Student: The target is a RelE/StbE family addiction module toxin from Actinomycetes.

Target sequence: MSVRWSIEFSEEVRIWYAGLTPTGKASTDRVLERLALQGNMLRMPHSRPLGDGLHELRFSCENVNRRITYVFDPDRRVVTLTTFRKQRQNERTEVLRARRAQAAHEASRHAEEKNGRRS

Starting minibinder: MSIAERYMRKFAASLDRIVRKYGSEAEARYQAYRSRERFLDQALSETFEELRRRGLSEGEAKRVLRERHRRLERRFMRLQRGAMRRVRRKLA

A model of the two together, with the target as the first chain:
């Protein structure tokens, strides 16, 4: 069974991606393809669970250690949230920021589900 | 024709194909979603390149992209909702 997950970019991730060089886009595309094919089976070193359904994708892009945070939504969707360059002491701050984005995404999805059911 | 209008036309055309091709609302919705994401990415990448050619710095260009993304996404969602209504009518 070749079940493939779709990848949805948040605004932050989409804007970051749009500014990459062609080489940077190619590197990112390879990592995202692995995530799309493996979904919730993707493990370290490529993905790390952060708890409460939050995950981080881990890779090198344009010579920096890049992270993209994401969640799994219904219907085999991977929804990206934030992106950051990994630095010595920034992980706690970036994880908190990602949890805020997760909460905002979940609230937005619930609102859309109500409107979609009514429409 | 602006970049936004070109991608609006491309997305609308893809929605027309999806409405004709898929016999279930769930599959049509999934395909419309994937198409929307693809065309949003392409539109923003092309817009970024255009803004850089006009001399905007990377930071300036990304600030403009945020607003352009929000506008284009709203327009795409309107098209997608219309297409999903057509799918539901076809299947009723």
């Amino acid at each position: 069974m070749s079940v493939r997950w779709s990848i949805e970019f948040s605004e932050e991730v989409r804007i970051w991606y749009a500014g990459l060089t062609p080489t940077g886009k190619a590197s990112t595309d390879r990592v995202l393809e692995r995530l799309a094919l493996q979904g919730n089976m993707l493990r370290m070193p490529h993905s790390r669970p952060l708890g409460d359904g939050l995950h981080e994708l881990r890779f090198s892009c344009e010579n920096v250690n890049r992270r993209i945070t994401y969640v799994f939504d219904p219907d085999r969707r991977v929804v990206t949230l934030t992106t950051f360059r990994k630095q010595r002491q920034n992980e706690r701050t970036e994880v908190l920021r990602a949890r805020r984005a997760q909460a905002a995404h979940e609230a937005s999805r619930h609102a859309e589900e109500k409107n979609g059911r009514r429409s | 024709m602006s970049i936004a209008e070109r991608y609006m036309r491309k997305f609308a055309a893809s929605l027309d194909r999806i409405v004709r091709k898929y016999g279930s609302e769930a599959e049509a919705r999934y395909q419309a979603y994937r198409s929307r994401e693809r065309f949003l990415d392409q539109a923003l990448s092309e817009t970024f390149e255009e803004l850089r050619r006009r001399g905007l710095s990377e930071g300036e260009a990304k600030r403009v992209l945020r607003e352009r993304h929000r506008r284009l996404e709203r327009r795409f969602m309107r098209l997608q909702r219309g297409a999903m209504r057509r799918v539901r009518r076809k299947l009723a």

Tutor: All structures and binding effects here are predicted, and none is measured.

Student: What would you expect from F48Q in the binder?

Tutor: Expect much weaker binding. F48 rests against A18 and G19 on a target helix, and with glutamine no reliable complex emerges. Those tiny residues probably offer a flat patch that suits a nonpolar ring. The starting design remains the current lead.

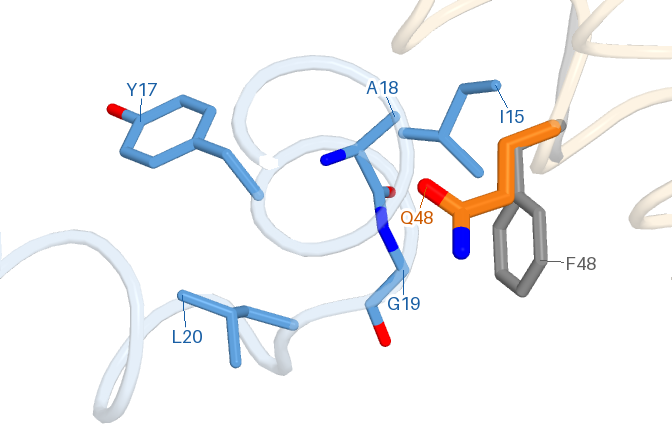
F48Q overlaid on the earlier pose near target A18 and G19, with the old side chain gray, the new one orange and target residues blue. The close-ups each come from a single predicted structure, whose polar contacts are dashed; the text follows the consensus of the predictions, so the two can differ.

Student: Is binding lost with L40N?

Tutor: Yes, predicted binding declines, so leucine stays. Both side chains touch target R14, but binder R66 loses its salt bridge to target E11, and binder H69 its hydrogen bond to R14. Leucine may hold R14 in a better position.

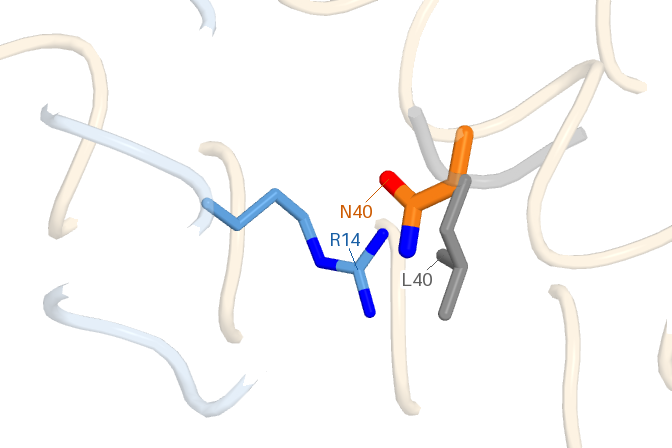
L40N beside target R14.

Student: Does the R66F+R70H candidate hold onto the target as well as before?

Tutor: No, it is predicted to hold far less well and is dropped. Both arginines form salt bridges with target E11, and R66 also touches target I15. The candidate has no dependable placement, plausibly for lack of those charges, though neither edit can be blamed alone.

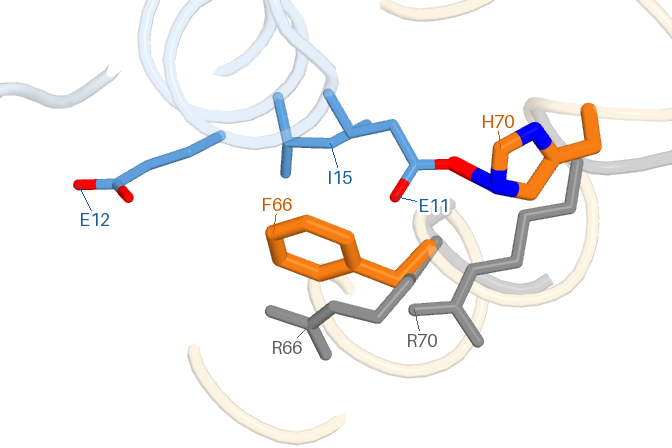
R66F+R70H near target E11, E12 and I15.

Student: Explain briefly how F48E changes binding.

Tutor: It severely erodes predicted binding, leaving the docking uncertain. Target A18 and G19 offer no charge to compensate a buried glutamate. Like glutamine, it probably cannot replace the ring's nonpolar contact, so F48 stays.

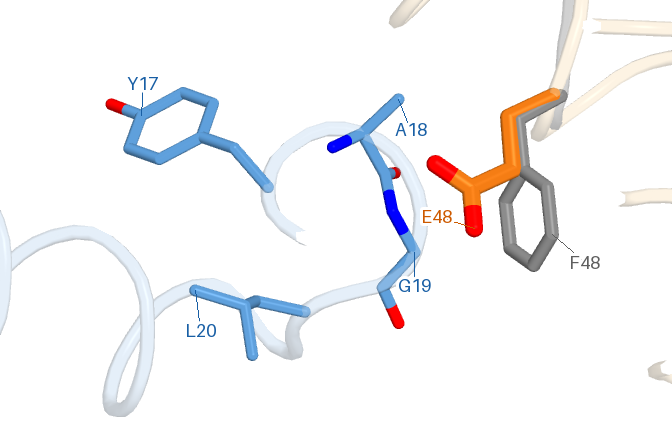
F48E overlaid on the earlier pose near target A18 and G19.

Student: Does L44W strengthen or weaken the complex?

Tutor: It greatly weakens the modelled complex and is set aside. L44 lies against target R14, while tryptophan yields no convincing arrangement. Its double ring may be too bulky there.

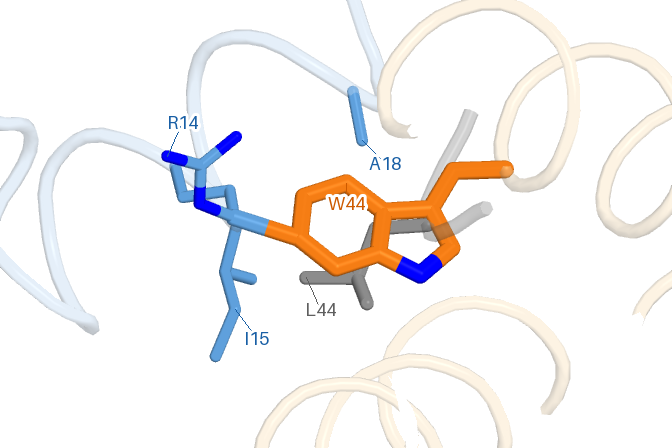
L44W near target R14, I15 and A18.

Student: Does S45W+R71E disrupt association with the target?

Tutor: No, predicted association is promoted, and this becomes the current lead. Position 45 only grazes target A18 and K25 before and after, and position 71 makes no lasting contact either way. Elsewhere, binder R29 gains packing and a salt bridge with target D75, and binder Y30 a hydrogen bond to the backbone of target R4. Binder Y33 stops touching target E8, and binder H69 loses its hydrogen bond to target E11. The edited residues' own contacts don't explain the gain, and neither earns separate credit.

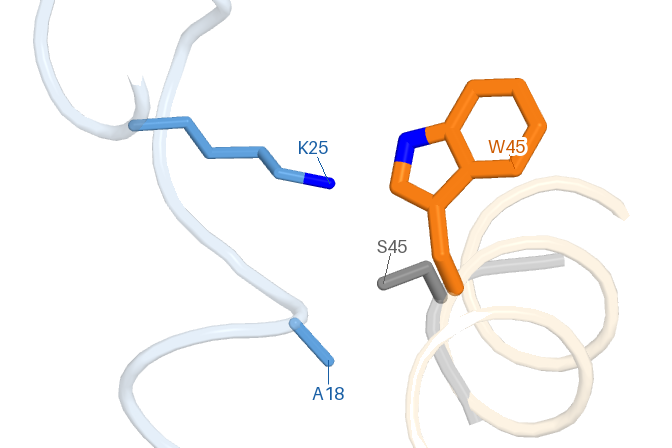
S45W near target A18 and K25.

Student: What would you expect from L44F on this lead?

Tutor: Expect far weaker binding. Leucine's contact with target R14 gives way to an uncertain complex. As with tryptophan, a rigid ring seems to fit poorly, so L44 is kept.

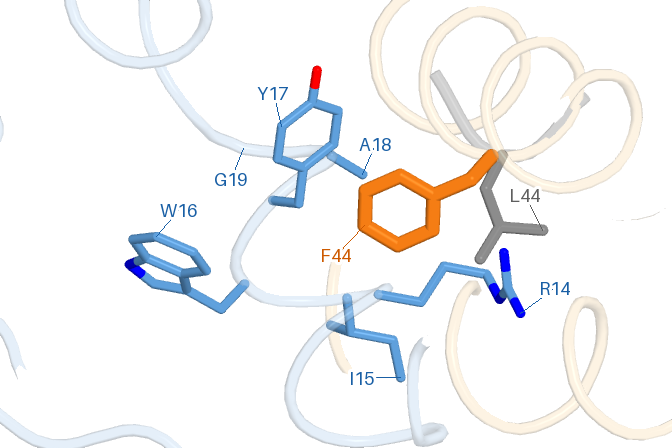
L44F overlaid on the earlier pose near target R14, I15 and A18.

Student: Is binding lost with E37Y?

Tutor: Yes, predicted binding falls sharply. Although close to the like charge of target E8, E37 packs against it, hydrogen-bonds to the backbone of target F9 and forms a salt bridge with target R14. Tyrosine gives no settled placement, probably because a large neutral ring cannot reproduce that network. Glutamate stays.

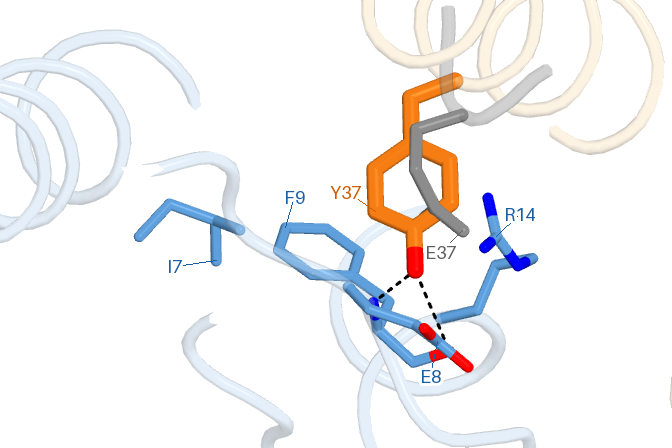
E37Y among target E8, F9 and R14.

Student: Does the Y30R candidate hold on as well as the current lead?

Tutor: No, its predicted hold is much poorer, so Y30 remains. Tyrosine covers target R4, W5, S6 and R76 and bonds to R4's backbone. Arginine loses all of this and puts a positive charge near R76, which likely repels it. Binder R29 also stops packing against target D75.

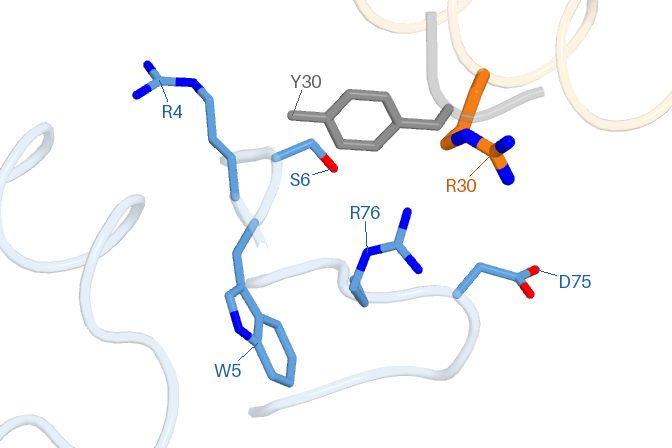
Y30R near target R4, W5, S6 and R76.

Student: How does R29L change binding?

Tutor: It erodes predicted binding badly and is discarded. R29 leans on target D75 and pairs with its charge. Leucine cannot form that salt bridge, which may be why no clear binding mode appears.

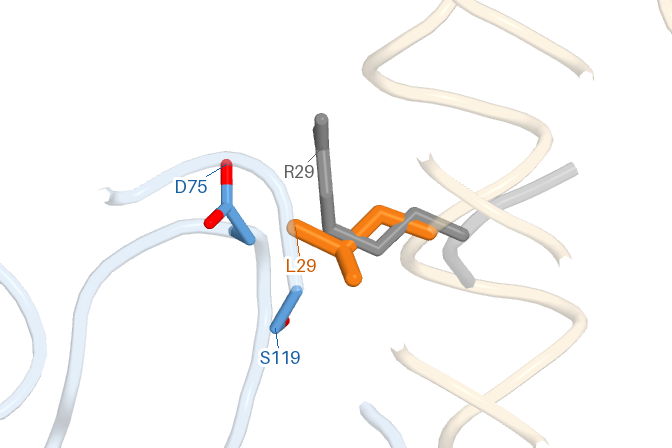
R29L near target D75 and S119.

Student: Does R66L strengthen or weaken the complex?

Tutor: It weakens the predicted complex greatly, with no trustworthy docking, so R66 stays. In the current lead, R66 touches target E11 and I15 without a salt bridge. Its long reach or general attraction to E11 may still matter, and neither leucine nor the earlier phenylalanine matches those.

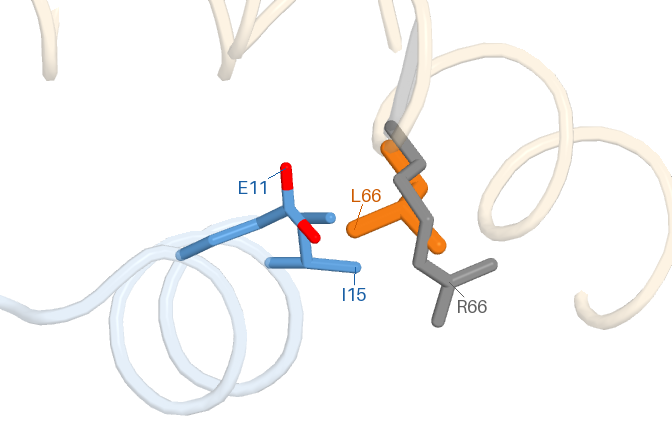
R66L overlaid on the earlier pose near target E11 and I15.

Student: Does Y33F+L40F disrupt association?

Tutor: Yes, predicted association is severely disrupted, and both edits are dropped. Y33 sits against target R77 and L40 against target R14, but this candidate cannot be placed reliably. The missing hydroxyl, the added bulk at 40, or both could be responsible.

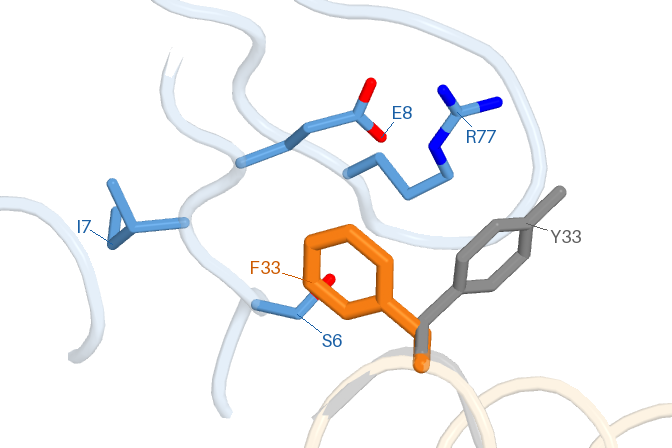
Y33F overlaid on the earlier pose near target S6, E8 and R77.

Student: What would you expect from R34L+F48Y?

Tutor: Expect much weaker binding, so the current lead stands. R34 touches target S6 despite the like charge of nearby target R4, and F48 covers target A18 and G19. The edited complex is unresolved. Losing the S6 contact or burying a hydroxyl might hurt, but the effects cannot be separated.

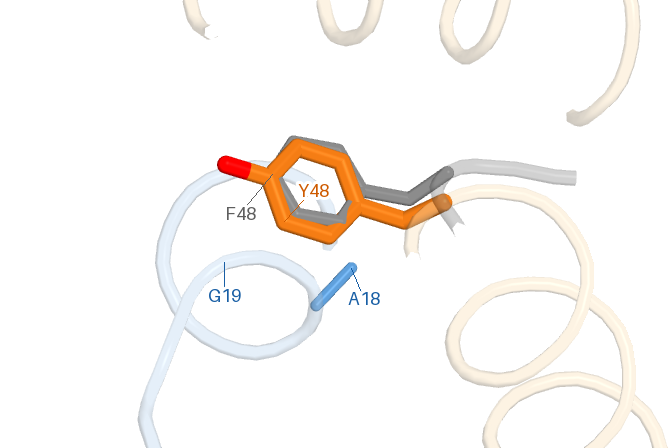
F48Y beside target A18 and G19.

Student: Is binding lost with D41N?

Tutor: No, predicted binding improves, and D41N joins S45W+R71E in the current lead. Asparagine keeps the contact with target F9 and replaces the salt bridge to target R14 with a hydrogen bond. Binder E37 already pairs with R14, so a neutral amide may satisfy the arginine while costing less to bury.

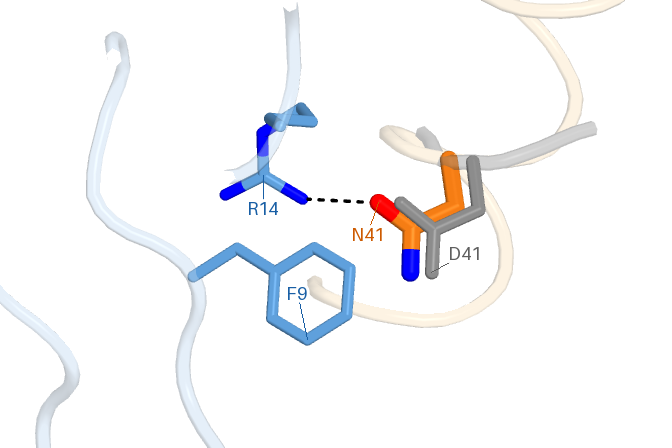
D41N beside target F9 and R14.

Student: Does the Y30Q+K62S candidate still hold on as well?

Tutor: No, it is expected to hold far less well and is not kept. Y30 anchors the patch around target R4, and K62 lies along target I15. With both shortened, no credible complex forms. The Y30R result makes tyrosine's loss a suspect, but K62S may contribute.

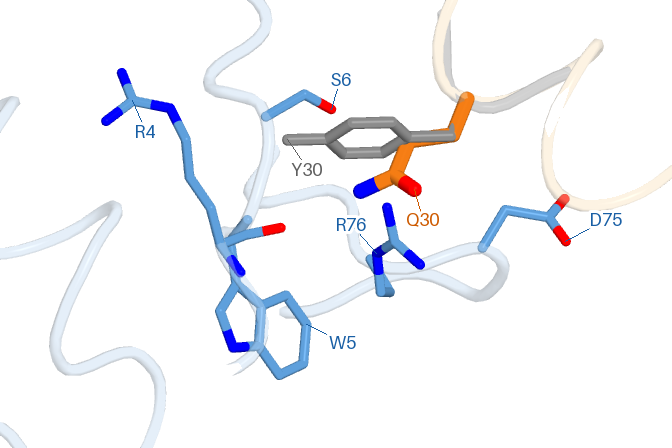
Y30Q overlaid on the earlier pose near target R4, W5, S6 and R76.

Student: Explain briefly how Y33R changes binding.

Tutor: It strongly erodes computed binding, so Y33 stays. Tyrosine packs against target R77 and hydrogen-bonds to it. Arginine still touches R77 but trades that bond for likely repulsion. The binder shifts, and its E27 and R29 lose their salt bridges to target R76 and D75, respectively.

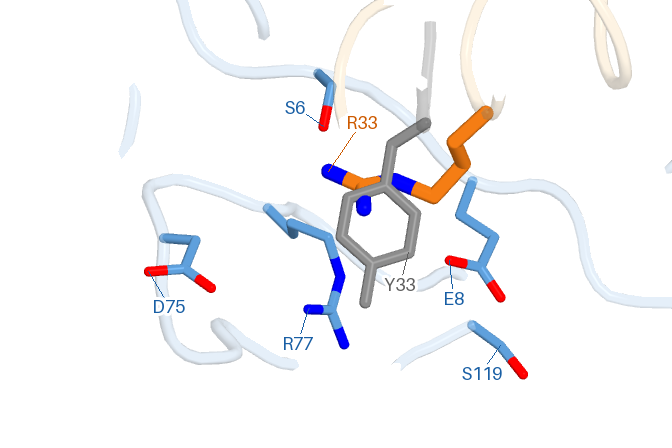
Y33R near target E8, D75 and R77.

Student: With N41 present, does L44F strengthen or weaken the complex?

Tutor: It again greatly weakens the modelled complex and is rejected. Leucine still meets target R14, while phenylalanine leaves the placement in doubt. The nearby amide apparently makes a ring no easier to accommodate.

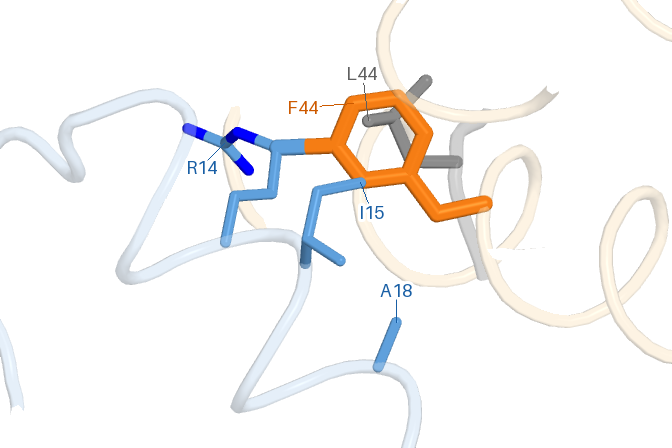
L44F near target R14, I15 and A18.

Student: Does W45S disrupt association?

Tutor: No, predicted association is promoted, making this the current lead. W45 by now presses against target Y17, A18 and K25, whereas serine only brushes the latter two. Binder N41 gains contact with Y17, although binder R29 and Y30 stop packing against target D75 and W5, respectively. Removing the bulk may let N41 settle closer. Tryptophan arrived in a favorable pair, yet serine does better in this setting.

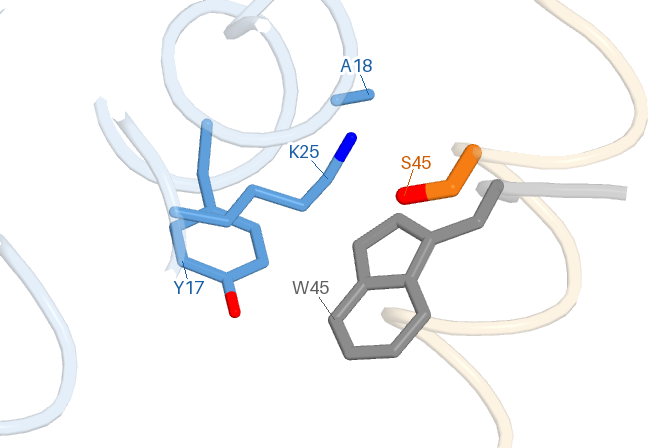
W45S near target Y17, A18 and K25.

Student: Which candidate is best overall?

Tutor: That one, which differs from the start by D41N+R71E and is predicted to bind far better.

Final sequence: MSIAERYMRKFAASLDRIVRKYGSEAEARYQAYRSRERFLNQALSETFEELRRRGLSEGEAKRVLRERHRELERRFMRLQRGAMRRVRRKLA

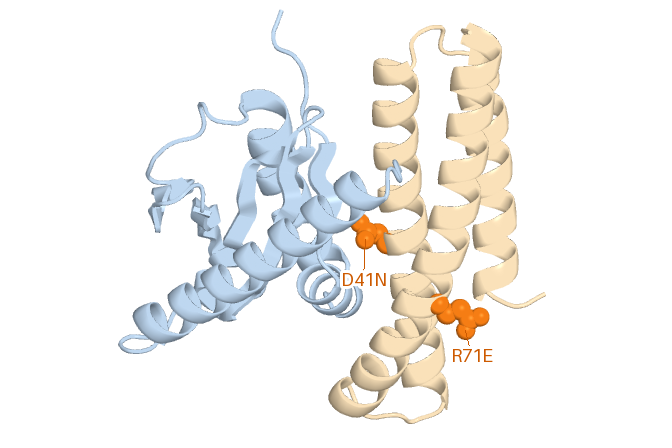
The whole final complex, with the target pale blue, the binder pale orange and the D41N+R71E side chains as orange spheres.

Student: What does this target want from a binder?

Tutor: The predictions favor surrounding target R14 with the binder's acidic E37, neutral N41, H69 and leucines at 40 and 44. They favor nonpolar F48 over target A18 and G19, and the long, positive R66 and R70 beside target E11. Further along, they favor Y30 against target R4, S6 and R76, and Y33 against target R77. Arginine is preferred to leucine at binder position 29, though its pairing with target D75 is absent from the final model.

On the binder, they argue against rings at 44, glutamine or glutamate at 48, asparagine at 40, tyrosine at 37, leucine at 66, and arginines at 30 or 33 facing the target's own. At 45, they favor small serine over tryptophan once N41 is present.